The target is a STAS/SEC14 domain-containing protein from Bacteroidota.

Target sequence: MFVSGLGFIMISDEKFIYVYNNDEKILYKSYFGNITIYDITSSWDIAIEQQLIPQGTIGVINNFLEARFDFNSLNDFKKIPEYYQQNLNAFSGLRFAIVTVSPKDMVVPVLVKEYDKGYESRPFSTVEAARQWILERF

Starting minibinder: MRVIVVELEVEPDPELERLVRRKFREFRRGRNEELRYLVIDGRRYRARRYELYRENPDAPRLKLRIELEEEE

In silico complex, binder last:
Amino acid sequence: MFVSGLGFIMISDEKFIYVYNNDEKILYKSYFGNITIYDITSSWDIAIEQQLIPQGTIGVINNFLEARFDFNSLNDFKKIPEYYQQNLNAFSGLRFAIVTVSPKDMVVPVLVKEYDKGYESRPFSTVEAARQWILERF
Amino acid sequence: MRVIVVELEVEPDPELERLVRRKFREFRRGRNEELRYLVIDGRRYRARRYELYRENPDAPRLKLRIELEEEE
Repeated sequence: MFVSGLGFIMISDEKFIYVYNNDEKILYKSYFGNITIYDITSSWDIAIEQQLIPQGTIGVINNFLEARFDFNSLNDFKKIPEYYQQNLNAFSGLRFAIVTVSPKDMVVPVLVKEYDKGYESRPFSTVEAARQWILERF
Repeated sequence: MRVIVVELEVEPDPELERLVRRKFREFRRGRNEELRYLVIDGRRYRARRYELYRENPDAPRLKLRIELEEEE
């Protein structure tokens, strides 16, 4: 389904919505409900397999405003950058914005930031701030 | 002025324990801007204190407790 500037929309397992804005070259990935580590990695496996990160993409907005994680250990949070490292050919050069109002989810990216190699990651409390950060390079 | 407490679990892992302690050591020495300036829902916070501890000697995991203080 297409809207002006919109490249595609995909809904998966009622937990994920992928919306690509072809004018901005930004993938908007929204999460809903209780989200496990497996939900995160499997949803990215799907995105890679179905080519939901087109060539030329400059950033991803991971929107967790309607979600909560079912994990609370720093060890589990570290698995996310480890997953990106294992798939760096898909993620290299991207800006990943993490959108959340959870204080814990804002702090964790800072604690594990040194594992972000080949891409950038930064937390924000609004989608618009995230969008501006991604676009400021272009 | 508001203080928010963040709590995480940390499985015993010398690498992660060293990472957490290093991040806060860098913060105390003025070298970690990200812990000195966090914007959460339009309000600015800074980390002011952390503790990495076991709740009791037999606890299988460590607790990481971080205090975020709102800046005016």

Every structure and effect described here is computed, not measured.

Problem: How does K23L+D41N compare in affinity with the reference, the current best binder (initially the starting design)?

Solution: It is predicted to fall short. In helix 1, K23 only grazes the target, whereas leucine rests against target V110 and L111. However, loop residue 41 loses its backbone hydrogen bond to target S125, and the binder shifts, drawing strand 1 off target P103. Neither substitution can be blamed separately.

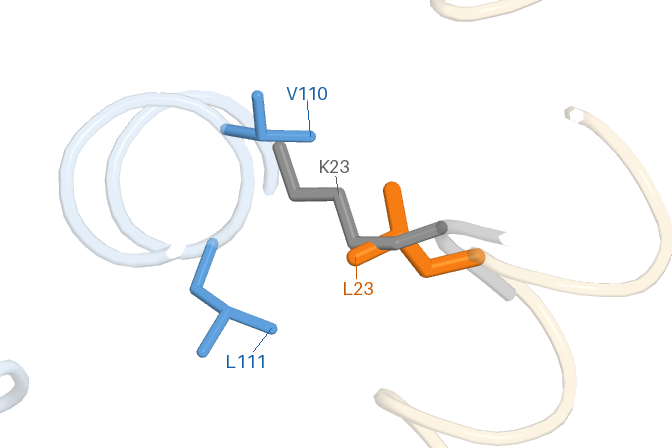
K23L beside target V110 and L111, with the old side chain gray, the new one orange and target residues blue. Each close-up shows one of several predicted models, with close polar atoms joined by dashes; the text goes by what most predictions agree on, which may be fewer bonds.

Problem: Is R22F+L68I worth making?

Solution: Probably not; predicted binding falls sharply. In the reference, R22 in helix 1 forms a salt bridge with target E114, and L68 in strand 4 touches target V107. The variant has no reliable placement. Phenylalanine cannot pair with glutamate, which may contribute.

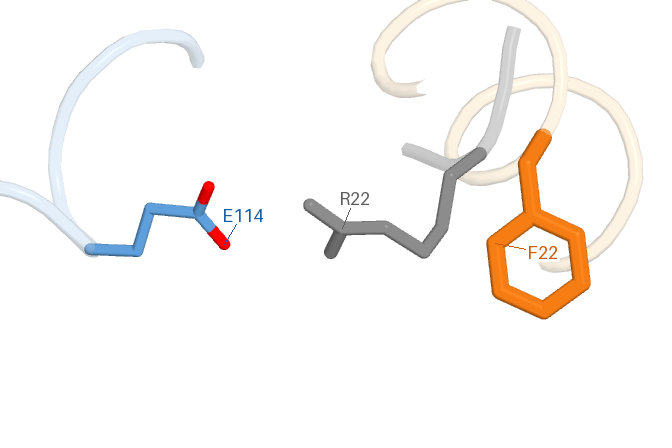
R22F near target E114, overlaid on the reference pose.

Problem: Is binding lost with L35I?

Solution: Yes, modelled binding declines steeply. Loop residue L35 lies against target V110, and with isoleucine the complex becomes uncertain. Both residues are hydrophobic and equal in size, so shape probably matters: isoleucine branches closer to the backbone.

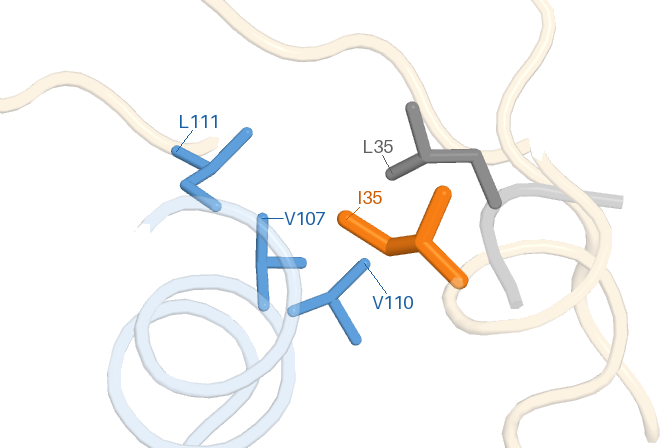
L35I near target V107, V110 and L111, overlaid on the reference pose.

Problem: How does N32S+L35I compare with the reference?

Solution: Its predicted affinity is far lower. Loop residue N32 only brushes target V110, beside L35, and again no dependable pose emerges. L35I alone suffices for such a drop, and serine does not rescue it.

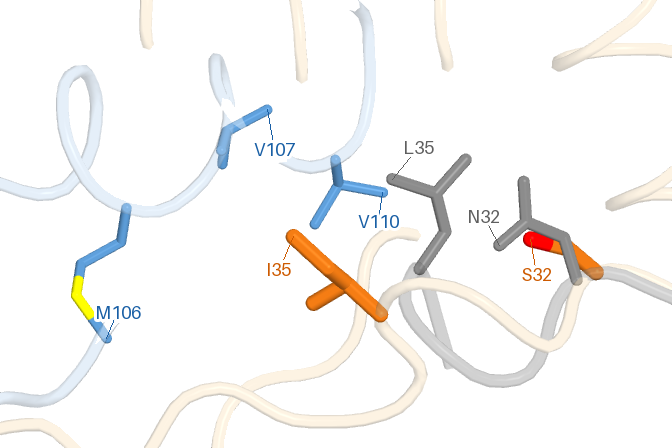
N32S+L35I near target M106, V107 and V110, overlaid on the reference pose.

Problem: Would L38F be worthwhile?

Solution: Probably, yes; a gain in binding is predicted, and this variant becomes the reference. L38, in strand 2, hardly reaches the target. Phenylalanine covers target V101, S102, P103 and M106, suggesting that a broad ring suits this patch. The binder also shifts, bringing helix 1 against target F77 and L111 while giving up some strand 1 contacts.

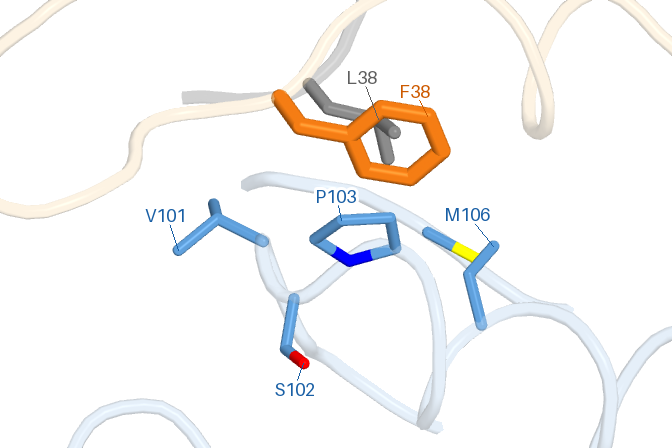
L38F beside target V101, S102, P103 and M106.

Problem: Does L16M+L52F cost binding?

Solution: Yes, a great deal in the prediction. L16 in helix 1 sits against target N75 and F77, which methionine only skims. Position 52, in strand 3, makes no lasting target contact with either side chain. The looser fit at 16 is a plausible cause, though an effect of L52F on the fold remains possible.

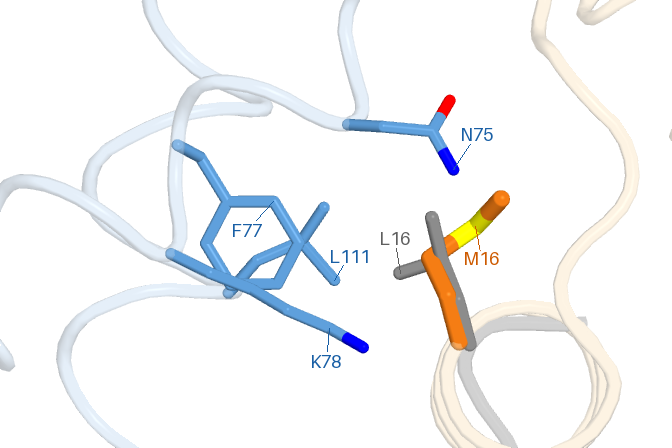
L16M beside target N75, F77, K78 and L111.

Problem: Where does V39E+P60E stand against the reference?

Solution: It is predicted to outperform it, and both substitutions are kept. Position 39, in strand 2, retains its packing and backbone hydrogen bond with target V101, while loop position 60 stays off the target. The contacts do not explain the gain.

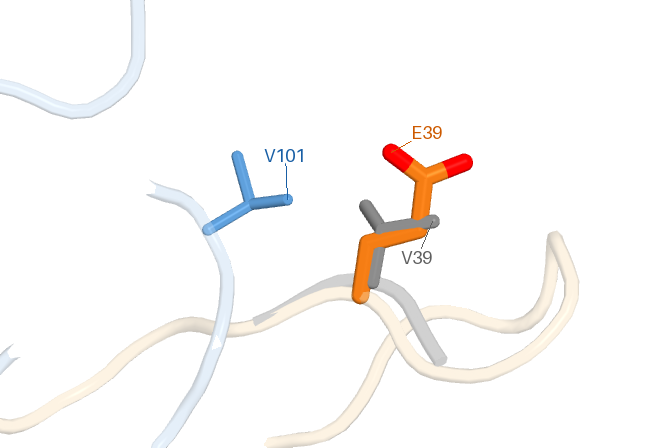
V39E beside target V101.

Problem: Is E9I+R36K worth making?

Solution: Not for binding; little change is expected, so the reference stays. E9 in strand 1 only grazes target S73 and L74. I9 leans on S73 and makes backbone hydrogen bonds with target N72 and L74. Loop position 36 remains out of contact. Binder E34 and F38 lose some packing, perhaps offsetting this.

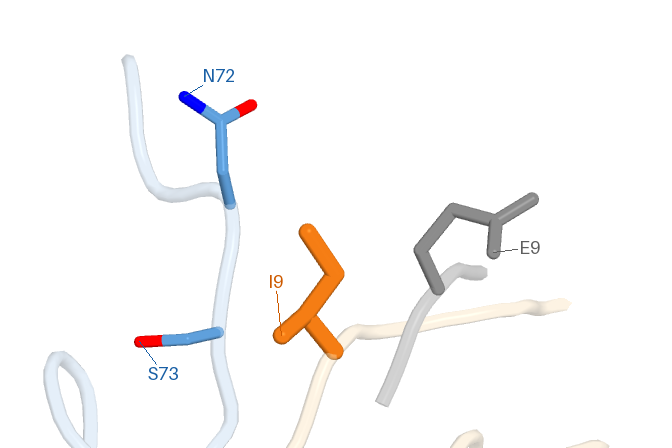
E9I beside target N72 and S73.

Problem: Is binding lost with R29A+F38R?

Solution: Yes, predicted binding drops heavily. Position 29 in helix 1 has no stable target contact before or after. R38 still reaches target P103 and M106 but leaves V101 and S102. A flexible, charged chain probably replaces the ring poorly on this largely nonpolar patch, although it is not tested alone.

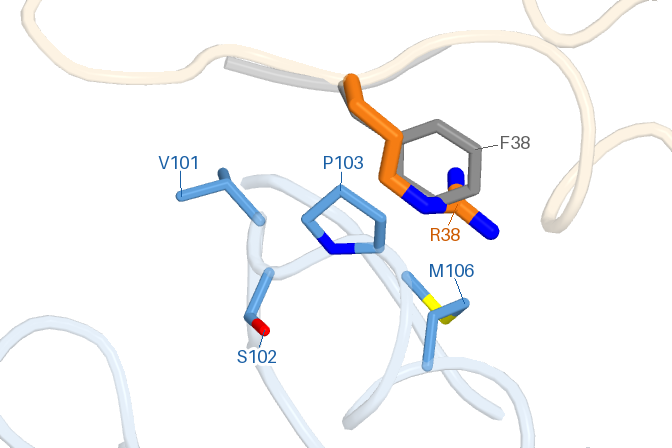
F38R beside target V101, S102, P103 and M106.

Problem: How does E15M+F38I compare with the reference?

Solution: It falls far short in predicted affinity. In helix 1, position 15 loses its light contact with target K78 and Y115. I38 merely brushes target M106 and V107, and binder K23 loses its salt bridge to target E114. Losing the ring's coverage may be part of the cost.

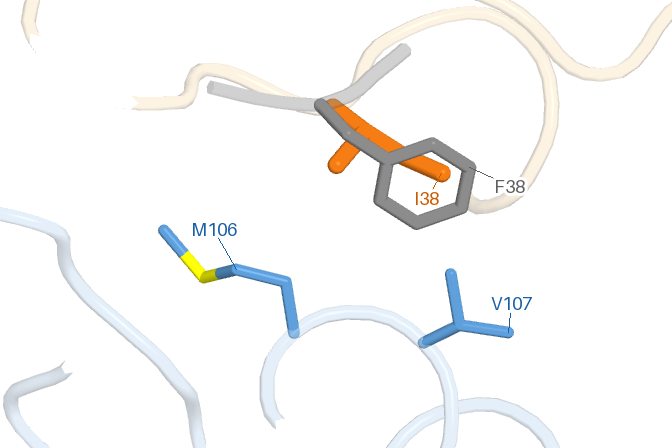
F38I beside target M106 and V107.

Problem: Would E9I alone be worthwhile?

Solution: Not for binding; no real change is expected, and it is not adopted here. Strand 1 again gains packing on target S73 and backbone bonds to N72 and L74. Extra contacts evidently need not improve the prediction.

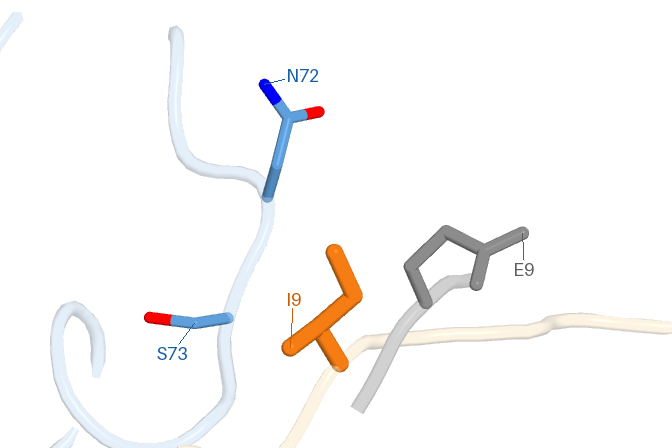
E9I beside target N72 and S73.

Problem: Does I66V cost binding?

Solution: No, predicted binding is preserved, and the reference stands. This strand 4 position trades contact with target P103 for V107, apparently an even exchange of nonpolar partners.

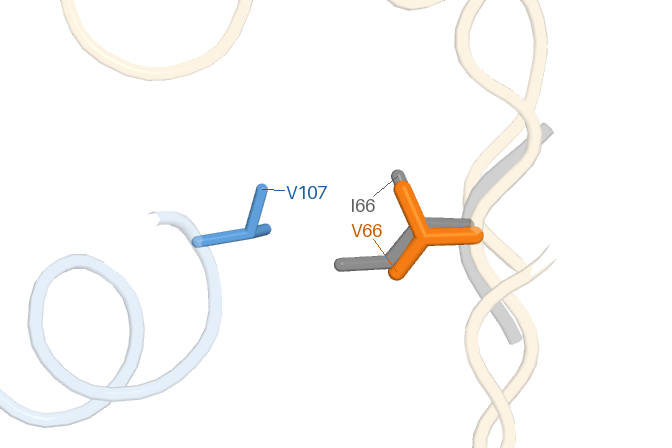
I66V beside target V107.

Problem: Where does E11K+R22L+E34D+L64Q stand against the reference?

Solution: Its predicted affinity is much lower, and its pose is uncertain. In the reference, loop residue E11 makes a backbone hydrogen bond with target N75, and R22 pairs with target E114. Loop residue E34 lies on target M106, V110 and P123, while L64 in strand 4 grazes target L74 and V107. Removing the salt bridge or shortening residue 34 could hurt, but the causes cannot be separated.

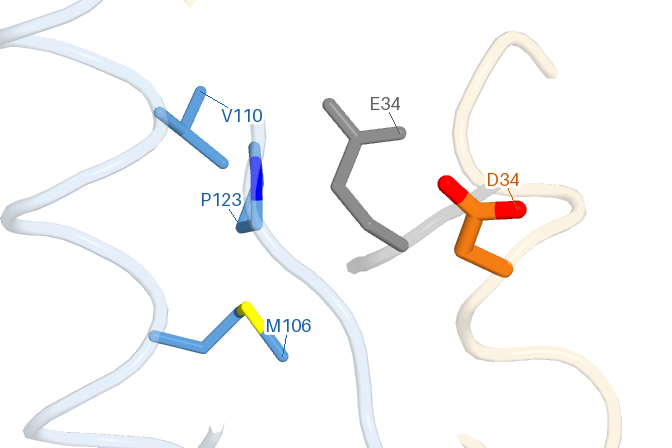
E34D near target M106, V110 and P123, overlaid on the reference pose.

Problem: Is K23M worth making?

Solution: Probably not; binding is predicted to fall. Here K23 both touches target V110 and forms a salt bridge with E114. Methionine reaches target V107, V110 and L111 but carries no charge. As with the earlier leucine, added hydrophobic contact seems a poor trade for a lysine near E114.

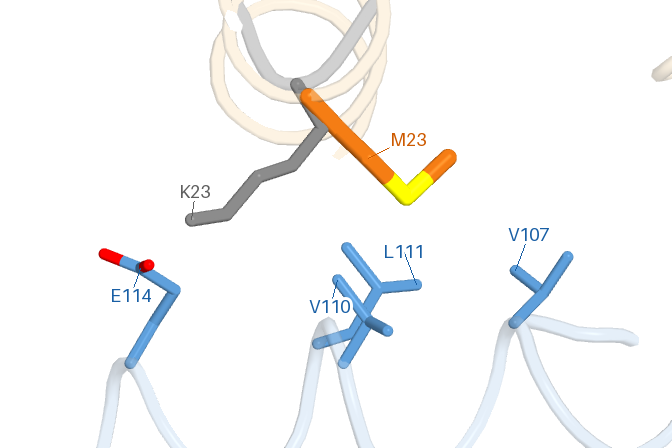
K23M beside target V107, V110, L111 and E114.

Problem: Is binding lost with F38E+I66A?

Solution: Yes, modelled binding declines severely, leaving no trustworthy pose. Both original side chains touch target P103. Putting a charge in place of the ring while trimming residue 66 probably strips that patch of nonpolar cover.

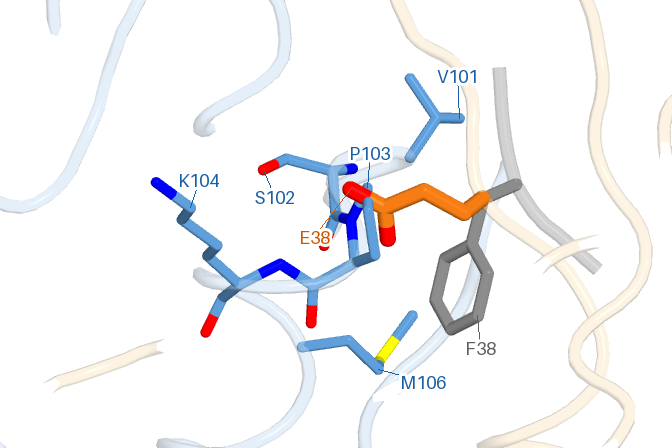
F38E near target V101 through K104 and M106, overlaid on the reference pose.

Problem: How does L8H+E9Q+E34D+L64R compare with the reference?

Solution: It is predicted to fall far short, with no reliable placement. L8 in strand 1 rests on target K104 and V107, and L64 lies near V107 too, so polar replacements may suit this area badly. The light contact of binder E9 and the packing of E34 are also at stake, leaving the cause unresolved.

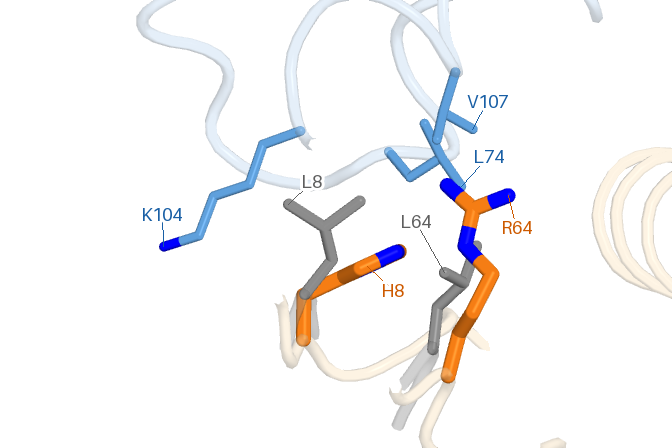
L8H and L64R near target L74, K104 and V107, overlaid on the reference pose.

Problem: Would E9I+V20L+R31E+R61N be worthwhile?

Solution: Probably, yes; binding is predicted to rise, and all these substitutions enter the reference. In helix 1, V20 touches target L111, while the longer leucine also reaches L74. I9 packs against target S73 and bonds to the L74 backbone. Loop positions 31 and 61 stay off the target. Since E9I alone changes little, fuller packing at 20 is a plausible explanation, but no variant isolates it.

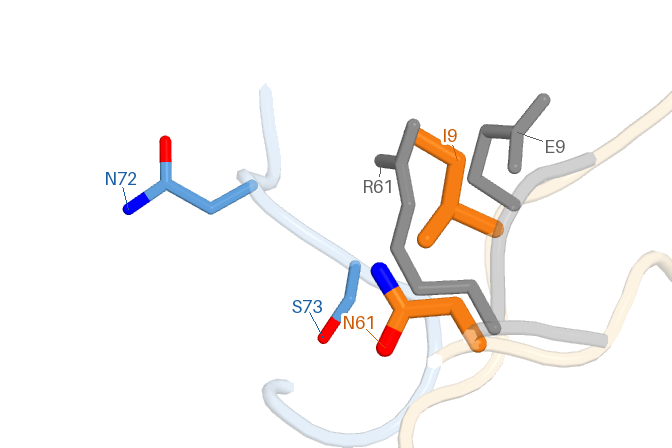
E9I and R61N, shown with target N72 and S73.

Problem: Does F38L cost binding?

Solution: Yes, predicted binding declines. Leucine keeps target P103 and M106 but loses V101 and S102. This single reversal supports the inference that position 38 needs the ring's reach as well as its hydrophobicity.

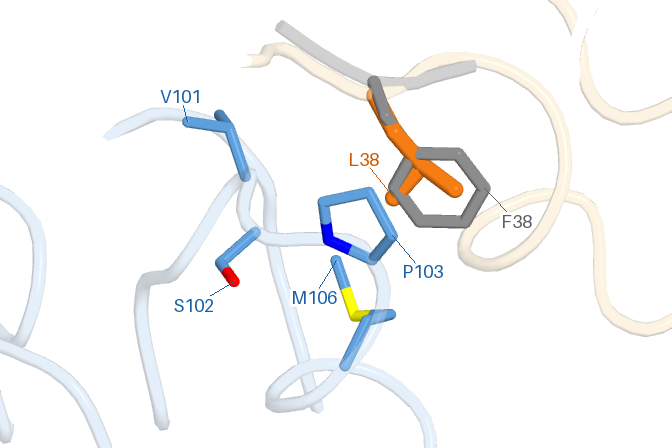
F38L beside target V101, S102, P103 and M106.

Problem: Where does L35A+F38I stand against the reference?

Solution: Its predicted affinity is far lower. A35 loses leucine's hold on target V107 and V110, and I38 retains only target M106. Shrinking both side chains probably leaves this nonpolar surface underfilled, despite new hydrogen bonds elsewhere.

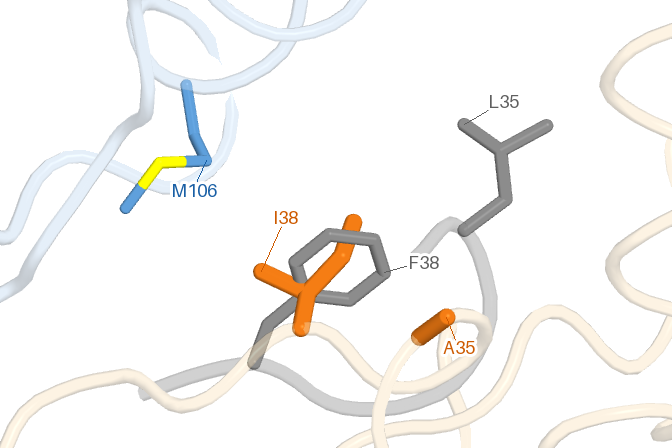
L35A+F38I, shown with target M106.

The best design carries E9I+V20L+R31E+L38F+V39E+P60E+R61N. It has a confidently modelled interface and is predicted to bind far better than the start.

Final sequence: MRVIVVELIVEPDPELERLLRRKFREFRRGENEELRYFEIDGRRYRARRYELYRENPDAENLKLRIELEEEE

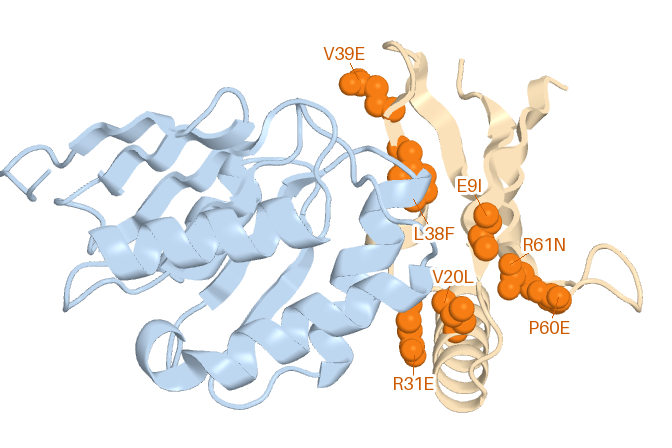
The final complex, with the target pale blue, the binder pale orange and the changed side chains as orange spheres.

The predictions favor a binder that closely covers this target's nonpolar surface. The clearest preferences are phenylalanine at binder position 38, spanning target V101, S102, P103 and M106, and leucine at 35, against target V107 and V110. Leucines at 8, 16 and 20 extend that cover over target L74, F77, V107 and L111, though their individual contributions are untested.

Around this core, the favored design pairs binder R22 and K23 with target E114, and binder D13 and E15 with target K78. Backbone hydrogen bonds from positions 9 and 39 secure target L74 and V101. Position 9 tolerates glutamate or isoleucine, and 66 isoleucine or valine. The predictions argue against smaller or charged residues at 38, isoleucine or alanine at 35, and trading the positive charges near target E114 for hydrophobic side chains.